# Binding a surface of arginines and hydrophobic side chains

Arginine is well served by carboxylates or water, while leucine and phenylalanine favor burial. This site interleaves them, so a binder must cover the nonpolar patches without stranding the neighboring charges. The target is a glutathione S-transferase N-terminal domain-containing protein from Motiliproteus, and the binder is a 76-residue minibinder. All structures and binding outcomes here are computed, not measured.

Target sequence: MKSVRRALGLGVSVLETLVPRNRKRTLKGLSLYHYPACPYCLRVRFAMHRLGVAVECRDIDRRRRWREQLEGEGGKVQVPCLRIAGGDGDVWLYESAAIVDYLQARAREEGR

Starting binder: QNYKEYSEEEMQKILAVLKKENAEYIIYEEALLFSYKGKYYIAIDNEYKGTFNLYQISKKDYEDIKKEMKILIASQ

This is the structural model for those sequences.
């Protein structure tokens, strides 16, 4: 059964927070600014699941700090946005398709 | 991003209609993706609120998300 709260028979799935992450590689130097119920953020999250990778996630609706960073440093309050750490400054990548392409490339490189 | 917030009961009614009318729908984790009367939608579990955000989306976005969901479902 693939969920949407067990195809709307509806239970609270506390076990979803206990899903093992031992098959995922955390990609270092990346932060995803998002909120969970956003369709374009979902596209990125589904792609990460497919690729077997994870990044640090920053929910802009739960922490004002993340929304403020996204606006002040990224330039606009728009999600999803992937913050890519760099020695000469961070790159703020907007647009879900571009983010998926980047993550796919990083997953390939780090799987070497 | 424009969405309507739906209760659990309202979502149950939506799914019942989709089943009765043999509409295309796909379920994976927090998302119900569906088409209905020539339009395309995604309902996303609004974790911690007990509601769902329902978005009307473009056909392109629908097809892109459907592709990802089908891959994930098939990898089980």
């Amino acid at each position: 059964m693939k969920s949407v709260r067990r195809a709307l028979g509806l239970g609270v799935s506390v076990l979803e927070t206990l899903v093992p992450r031992n098959r995922k590689r955390t990609l270092k130097g990346l932060s995803l600014y998002h909120y969970p119920a956003c369709p374009y953020c979902l596209r990125v999250r589904f792609a990460m699941h497919r690729l077997g990778v994870a990044v640090e996630c920053r929910d802009i609706d739960r922490r004002r700090r993340w929304r403020e960073q996204l606006e002040g440093e990224g330039g606009k309050v728009q999600v999803p946005c992937l913050r890519i750490a760099g020695g000469d400054g961070d790159v703020w990548l907007y647009e879900s398709a571009a983010i998926v392409d980047y993550l796919q490339a990083r997953a390939r490189e780090e799987g070497r | 991003q424009n969405y309507k917030e739906y209760s659990e009961e309202e979502m149950q009614k939506i799914l019942a209609v989709l089943k009765k009318e043999n509409a295309e729908y796909i379920i994976y984790e927090e998302a119900l993706l569906f088409s209905y009367k020539g339009k395309y939608y995604i309902a996303i579990d609004n974790e911690y609120k007990g509601t769902f955000n329902l978005y009307q989306i473009s056909k392109k976005d629908y097809e892109d998300i459907k592709k990802e969901m089908k891959i994930l479902i098939a990898s089980q």

Each design mutates the incumbent, the best binder so far.

## 1. M11I, Y28W, I73Y

Binder M11, in the first helix, rests against target L8, and strand residue Y28 meets target F46. Binder I73 has no lasting contact. By prediction, this variant should bind far less tightly than the incumbent. No reliable placement emerges, and the mutations cannot be judged separately.

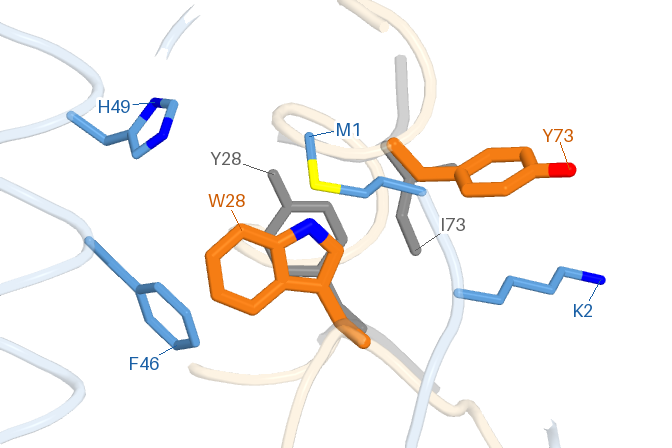
Y28W and I73Y with target M1, K2, F46 and H49; old side chains are gray, new ones orange and target residues blue. In every panel, a dashed line is a polar contact in that particular model; the text counts only contacts that most of the models share.

## 2. D45E

Binder D45, on a strand, forms a salt bridge with target R5. Predicted binding for D45E seems stronger than the incumbent's. The bridge persists, and the longer side chain may allow a better fit nearby. Binder A31 moves from target F46 to L42, binder Y48 reaches target P36, and binder D61 pairs with target R43. D45E is carried forward.

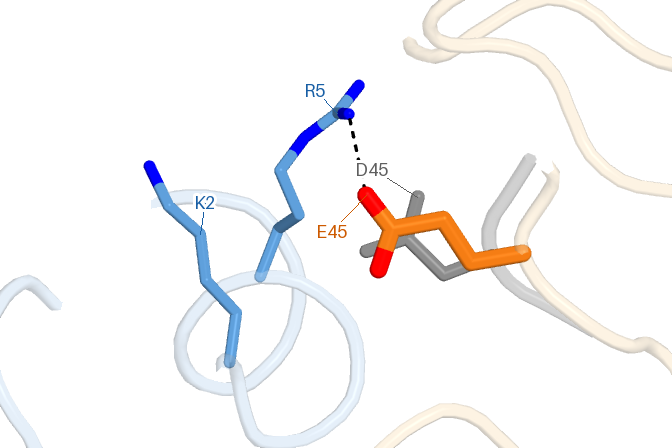
D45E with target K2 and R5.

## 3. M69I

Binder M69, in the second helix, lies against target F46. When M69I is introduced, modelled binding weakens. Isoleucine still reaches that ring, but binder A31 loses target L42. A branched side chain may fit here less well than flexible methionine.

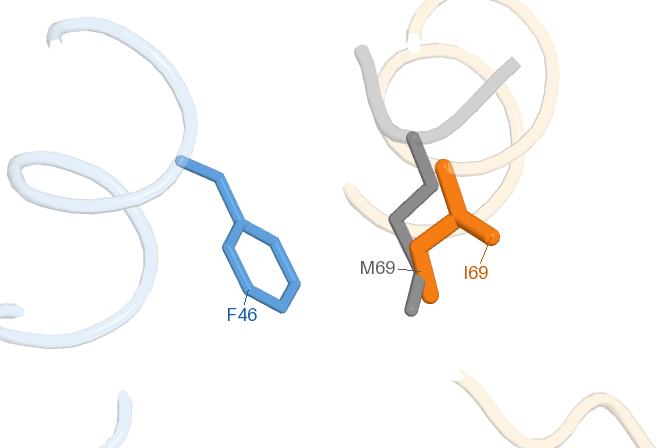
M69I with target F46.

## 4. E29V, A31F, N46I

Binder loop residue E29 shares a backbone hydrogen bond with target V4. On the binder's strands, A31 touches target L42 and N46 grazes target A37. This variant should bind less tightly, the prediction indicates. The binder shifts: F31 contacts target L42, R45 and F46, V29 meets target H49 without the backbone bond, and I46 finds no steady partner. The added bulk may displace existing contacts, though no single mutation is isolated.

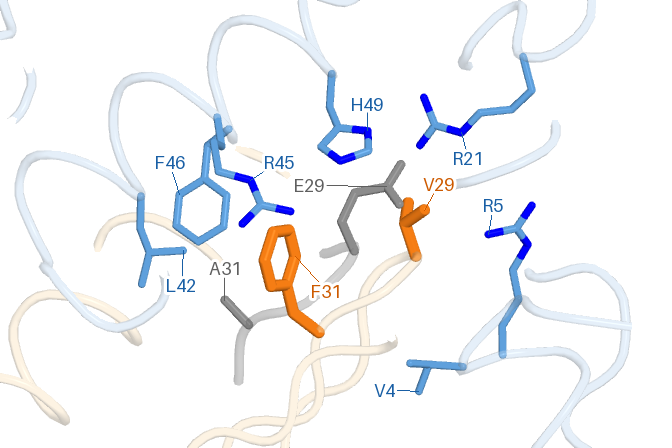
E29V and A31F with target V4, L42, R45, F46 and H49.

## 5. S75K

Binder S75, late in the second helix, has no stable target contact. Computed binding for S75K seems level with the incumbent's. Lysine hydrogen-bonds to the backbone of target R50, but a peripheral bond competing with water probably adds little. The incumbent stays.

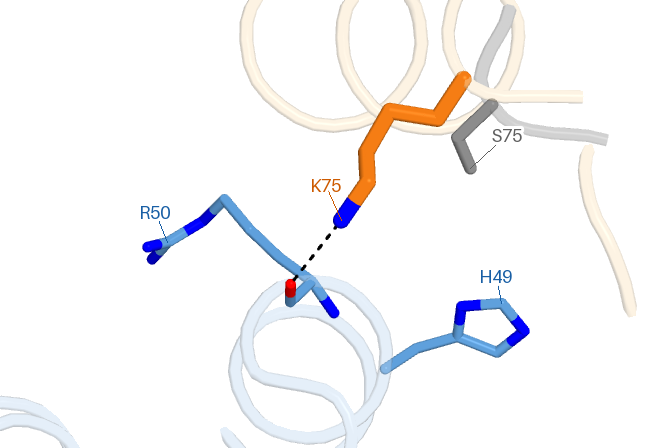
S75K with target H49 and R50.

## 6. Y28V

Binder Y28 sits against target F46. When Y28V is introduced, predicted binding weakens sharply, and the model cannot place the binder dependably. Valine probably lacks the reach and flat face for this contact. The tryptophan variant also fared badly, albeit with other mutations, so a ring alone may not suffice.

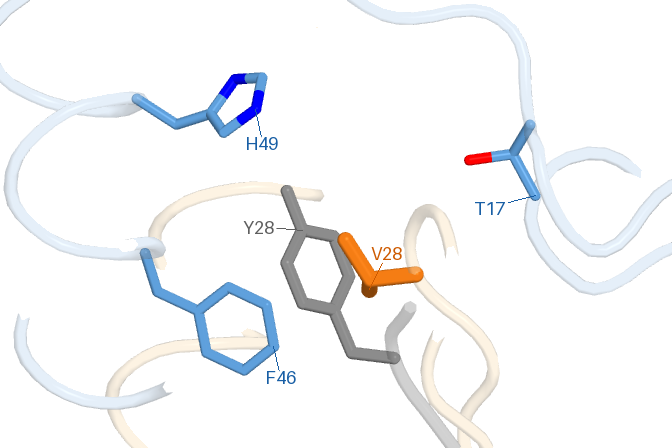
Y28V with target T17, F46 and H49.

## 7. N46D

Binder N46 only brushes target A37. The N46D variant should bind about as well as the incumbent, according to the model. Aspartate skims target P36 and A37, neither of which offers a charge partner. Binder Q1 gains a hydrogen bond to target Y35, while binder D64 loses its salt bridge to target R43. The mutation is not kept.

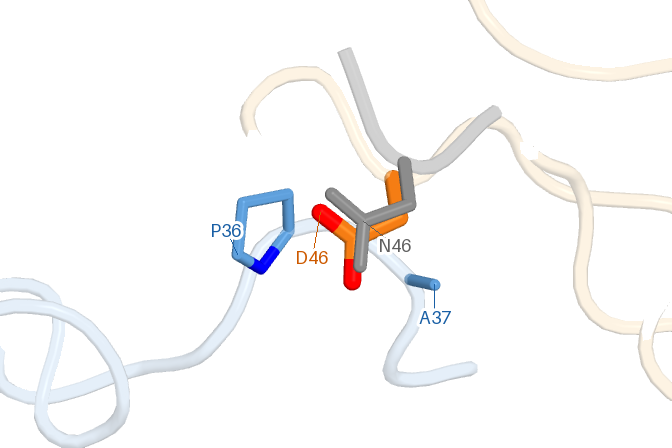
N46D with target P36 and A37.

## 8. Q76R

Q76, the binder's last residue, has no persistent contact in the incumbent. Predicted affinity for Q76R seems essentially unchanged. Arginine finds no steady partner either, as might be expected of an exposed tail. The incumbent stands.

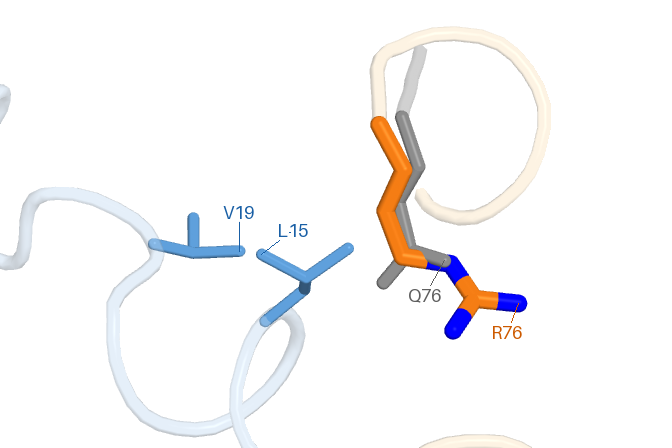
Q76R with target L15 and V19.

## 9. E30L

Binder E30, in a loop, lies along target L42 and forms a salt bridge with target R45. When E30L is introduced, computed binding falls steeply. Leucine makes only glancing contact with target V4 and R45, and binder A31 loses target L42. Glutamate probably suits this mixed patch because its methylenes cover the leucine while its carboxylate answers the arginine.

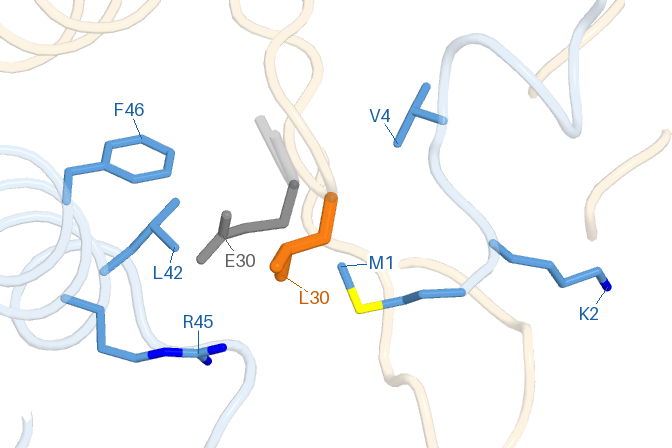
E30L with target V4, L42 and R45.

## 10. E29Q, L32Q, Y55H

Binder E29 holds the backbone of target V4, which binder L32 grazes. Binder strand residue Y55 rests on target P39 and hydrogen-bonds to the backbone of target A37. By prediction, the variant should bind much less tightly. Its placement is uncertain. Histidine may be too short to replace tyrosine, but either glutamine could also be responsible.

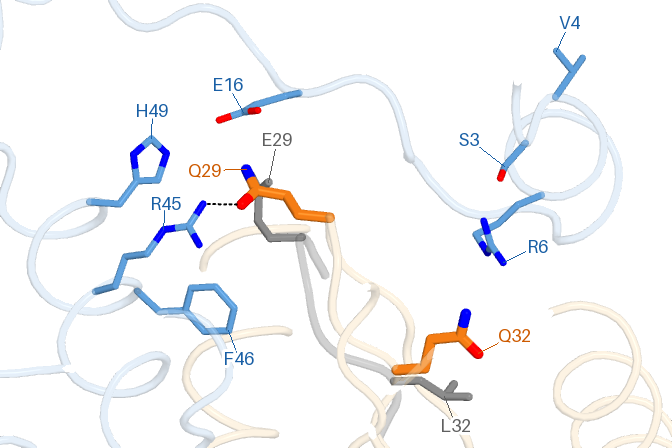
E29Q and L32Q with target V4, R45, F46 and H49.

## 11. I27Y, E29G, F52D

Binder strand residues I27 and F52 touch target V4, with F52 also covering target L8. Binder E29 supplies the backbone bond. Modelled binding seems far weaker than the incumbent's. The binder shifts, with Y27 against target L10, G29 just reaching target R6, and D52 pairing with target R5. The new salt bridge apparently cannot repay the combined loss of nonpolar cover and backbone pairing.

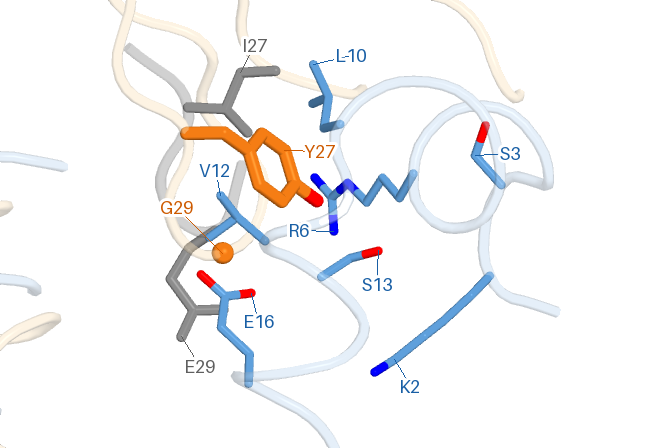
I27Y and E29G with target K2, R6 and L10.

## 12. Y48W

Binder loop residue Y48 contacts target P36 and R62. When Y48W is introduced, expected binding drops markedly. Tryptophan keeps the arginine contact but leaves the proline, and binder A31 again loses target L42. The larger ring may be unable to fit against both of tyrosine's partners.

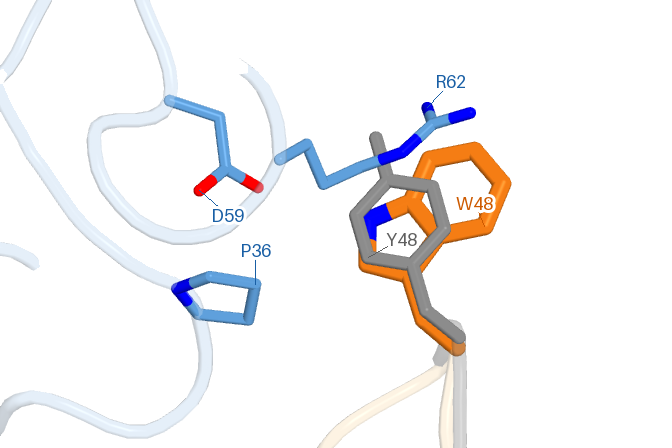
Y48W with target P36, D59 and R62.

## 13. A31R, E45A, Y48F

Binder A31 touches target L42, binder E45 pairs with target R5, and binder Y48 meets target P36 and R62. This variant should bind far less tightly in the model. The binder adopts a different pose in which A45 and F48 lack stable contacts. Its R31 reaches target L42 and F46 but sits near target R45. Charge repulsion and the lost contacts may both contribute.

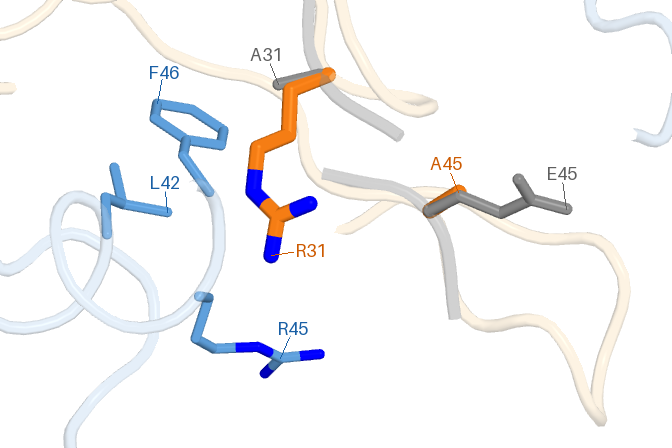
A31R and E45A with target L42, R45 and F46, the old binder laid onto the new pose.

## 14. E29H, E30I, M69V

Binder E29 bonds to the backbone of target V4, binder E30 engages target L42 and R45, and binder M69 meets target F46. Predicted binding seems far below the incumbent's. No trustworthy arrangement appears. This echoes E30L and M69I, although the individual effects remain unresolved.

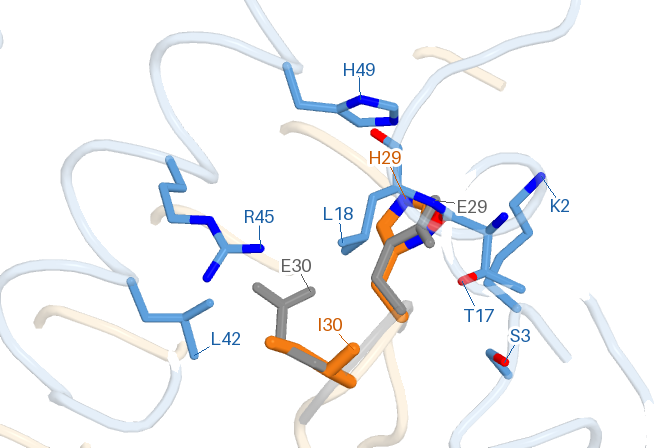
E29H and E30I with target L42, R45 and H49.

## 15. Q1V

Q1, at the binder's N-terminus, lightly touches target P39 and Y40. When Q1V is introduced, computed binding weakens greatly. Valine meets target Y35 and makes a backbone hydrogen bond to target D61, while binder A31, I44 and Y48 lose target L42, P39 and P36, respectively. The contacts do not clearly explain so large an effect from a terminal residue.

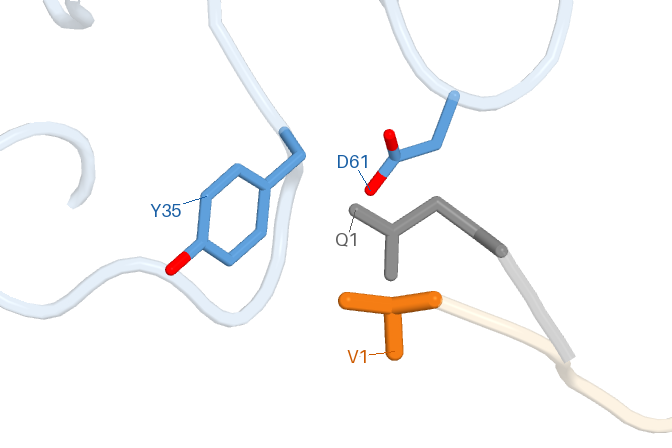
Q1V with target Y35 and D61, the old binder laid onto the new pose.

## 16. F52R

Binder F52 covers target V4 and L8. The F52R variant should have much lower predicted affinity than the incumbent. Arginine scarcely reaches target L8, the binder shifts, and its I27 and E29 release target V4. Together with the aspartate variant, this suggests that the patch needs a hydrophobic partner and tolerates neither charge.

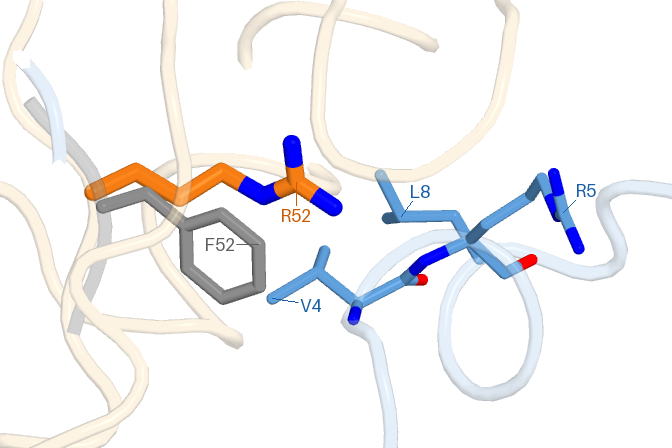
F52R with target V4, R5 and L8.

## 17. Q12K, I65D, K67A

Binder Q12, in the first helix, touches target L8 and hydrogen-bonds to its backbone. In the second helix, I65 grazes target R43 and F46, and K67 has no steady contact. Predicted binding seems stronger than the incumbent's. K12 keeps the leucine contact without the hydrogen bond, A67 stays free, and D65 takes over the salt bridge to target R43 from binder D64. Binder E29 gains target R21 and H49, and binder A31 regains target F46. A better-placed carboxylate is a plausible cause, but no mutation is isolated. All three are kept.

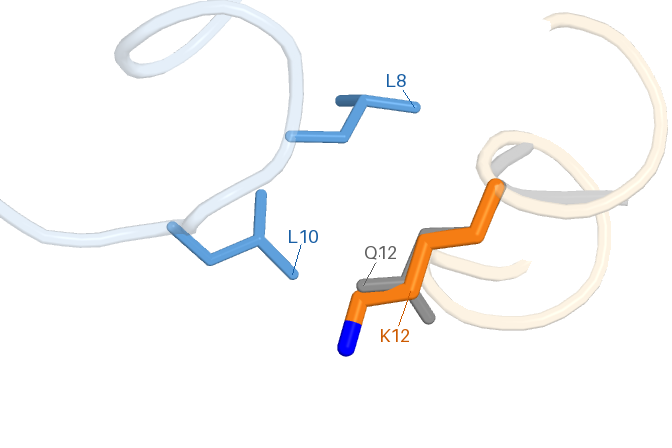
Q12K with target L8 and L10.

## The final incumbent

Design 17 is the overall best, carrying Q12K, D45E, I65D and K67A. Its interface is confidently modelled, and it is predicted to bind far more tightly than the starting design.

Final binder: QNYKEYSEEEMKKILAVLKKENAEYIIYEEALLFSYKGKYYIAIENEYKGTFNLYQISKKDYEDDKAEMKILIASQ

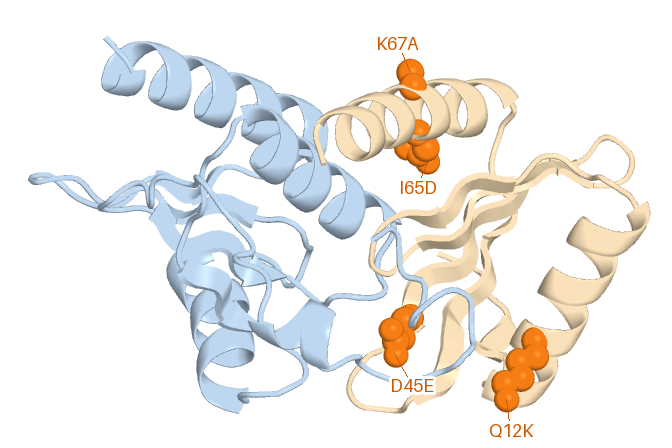
The final complex, with the target pale blue, the binder pale orange and side chains that differ from the start as orange spheres.

## What the predictions favor

On the target's helical face, the predictions favor tyrosine at binder position 28 and methionine at 69 against target F46, supported by binder L72. A small residue at 31 appears to suit target L42. Around this patch, binder E30, D65 and E68 pair with target R45, R43 and R50, with the clearest evidence for E30. Glutamate is also preferred to aspartate at 45, although its bridge to target R5 is not among the final contacts.

Against the target's loops, the favored arrangement has binder I27 and F52 covering target V4, F52 also covering target L8, and binder E29 pairing with the backbone. Binder Y48 meets target P36 and R62, while binder I44 and Y55 engage target A37 and P39.

The predictions disfavor charge at binder position 52, branched hydrophobic replacements at 1, 28, 30 and 69, and tryptophan at 48. Bulk at 31 is suspect, though tested only in combinations. Adding charge at peripheral positions 46, 75 or 76 makes little difference.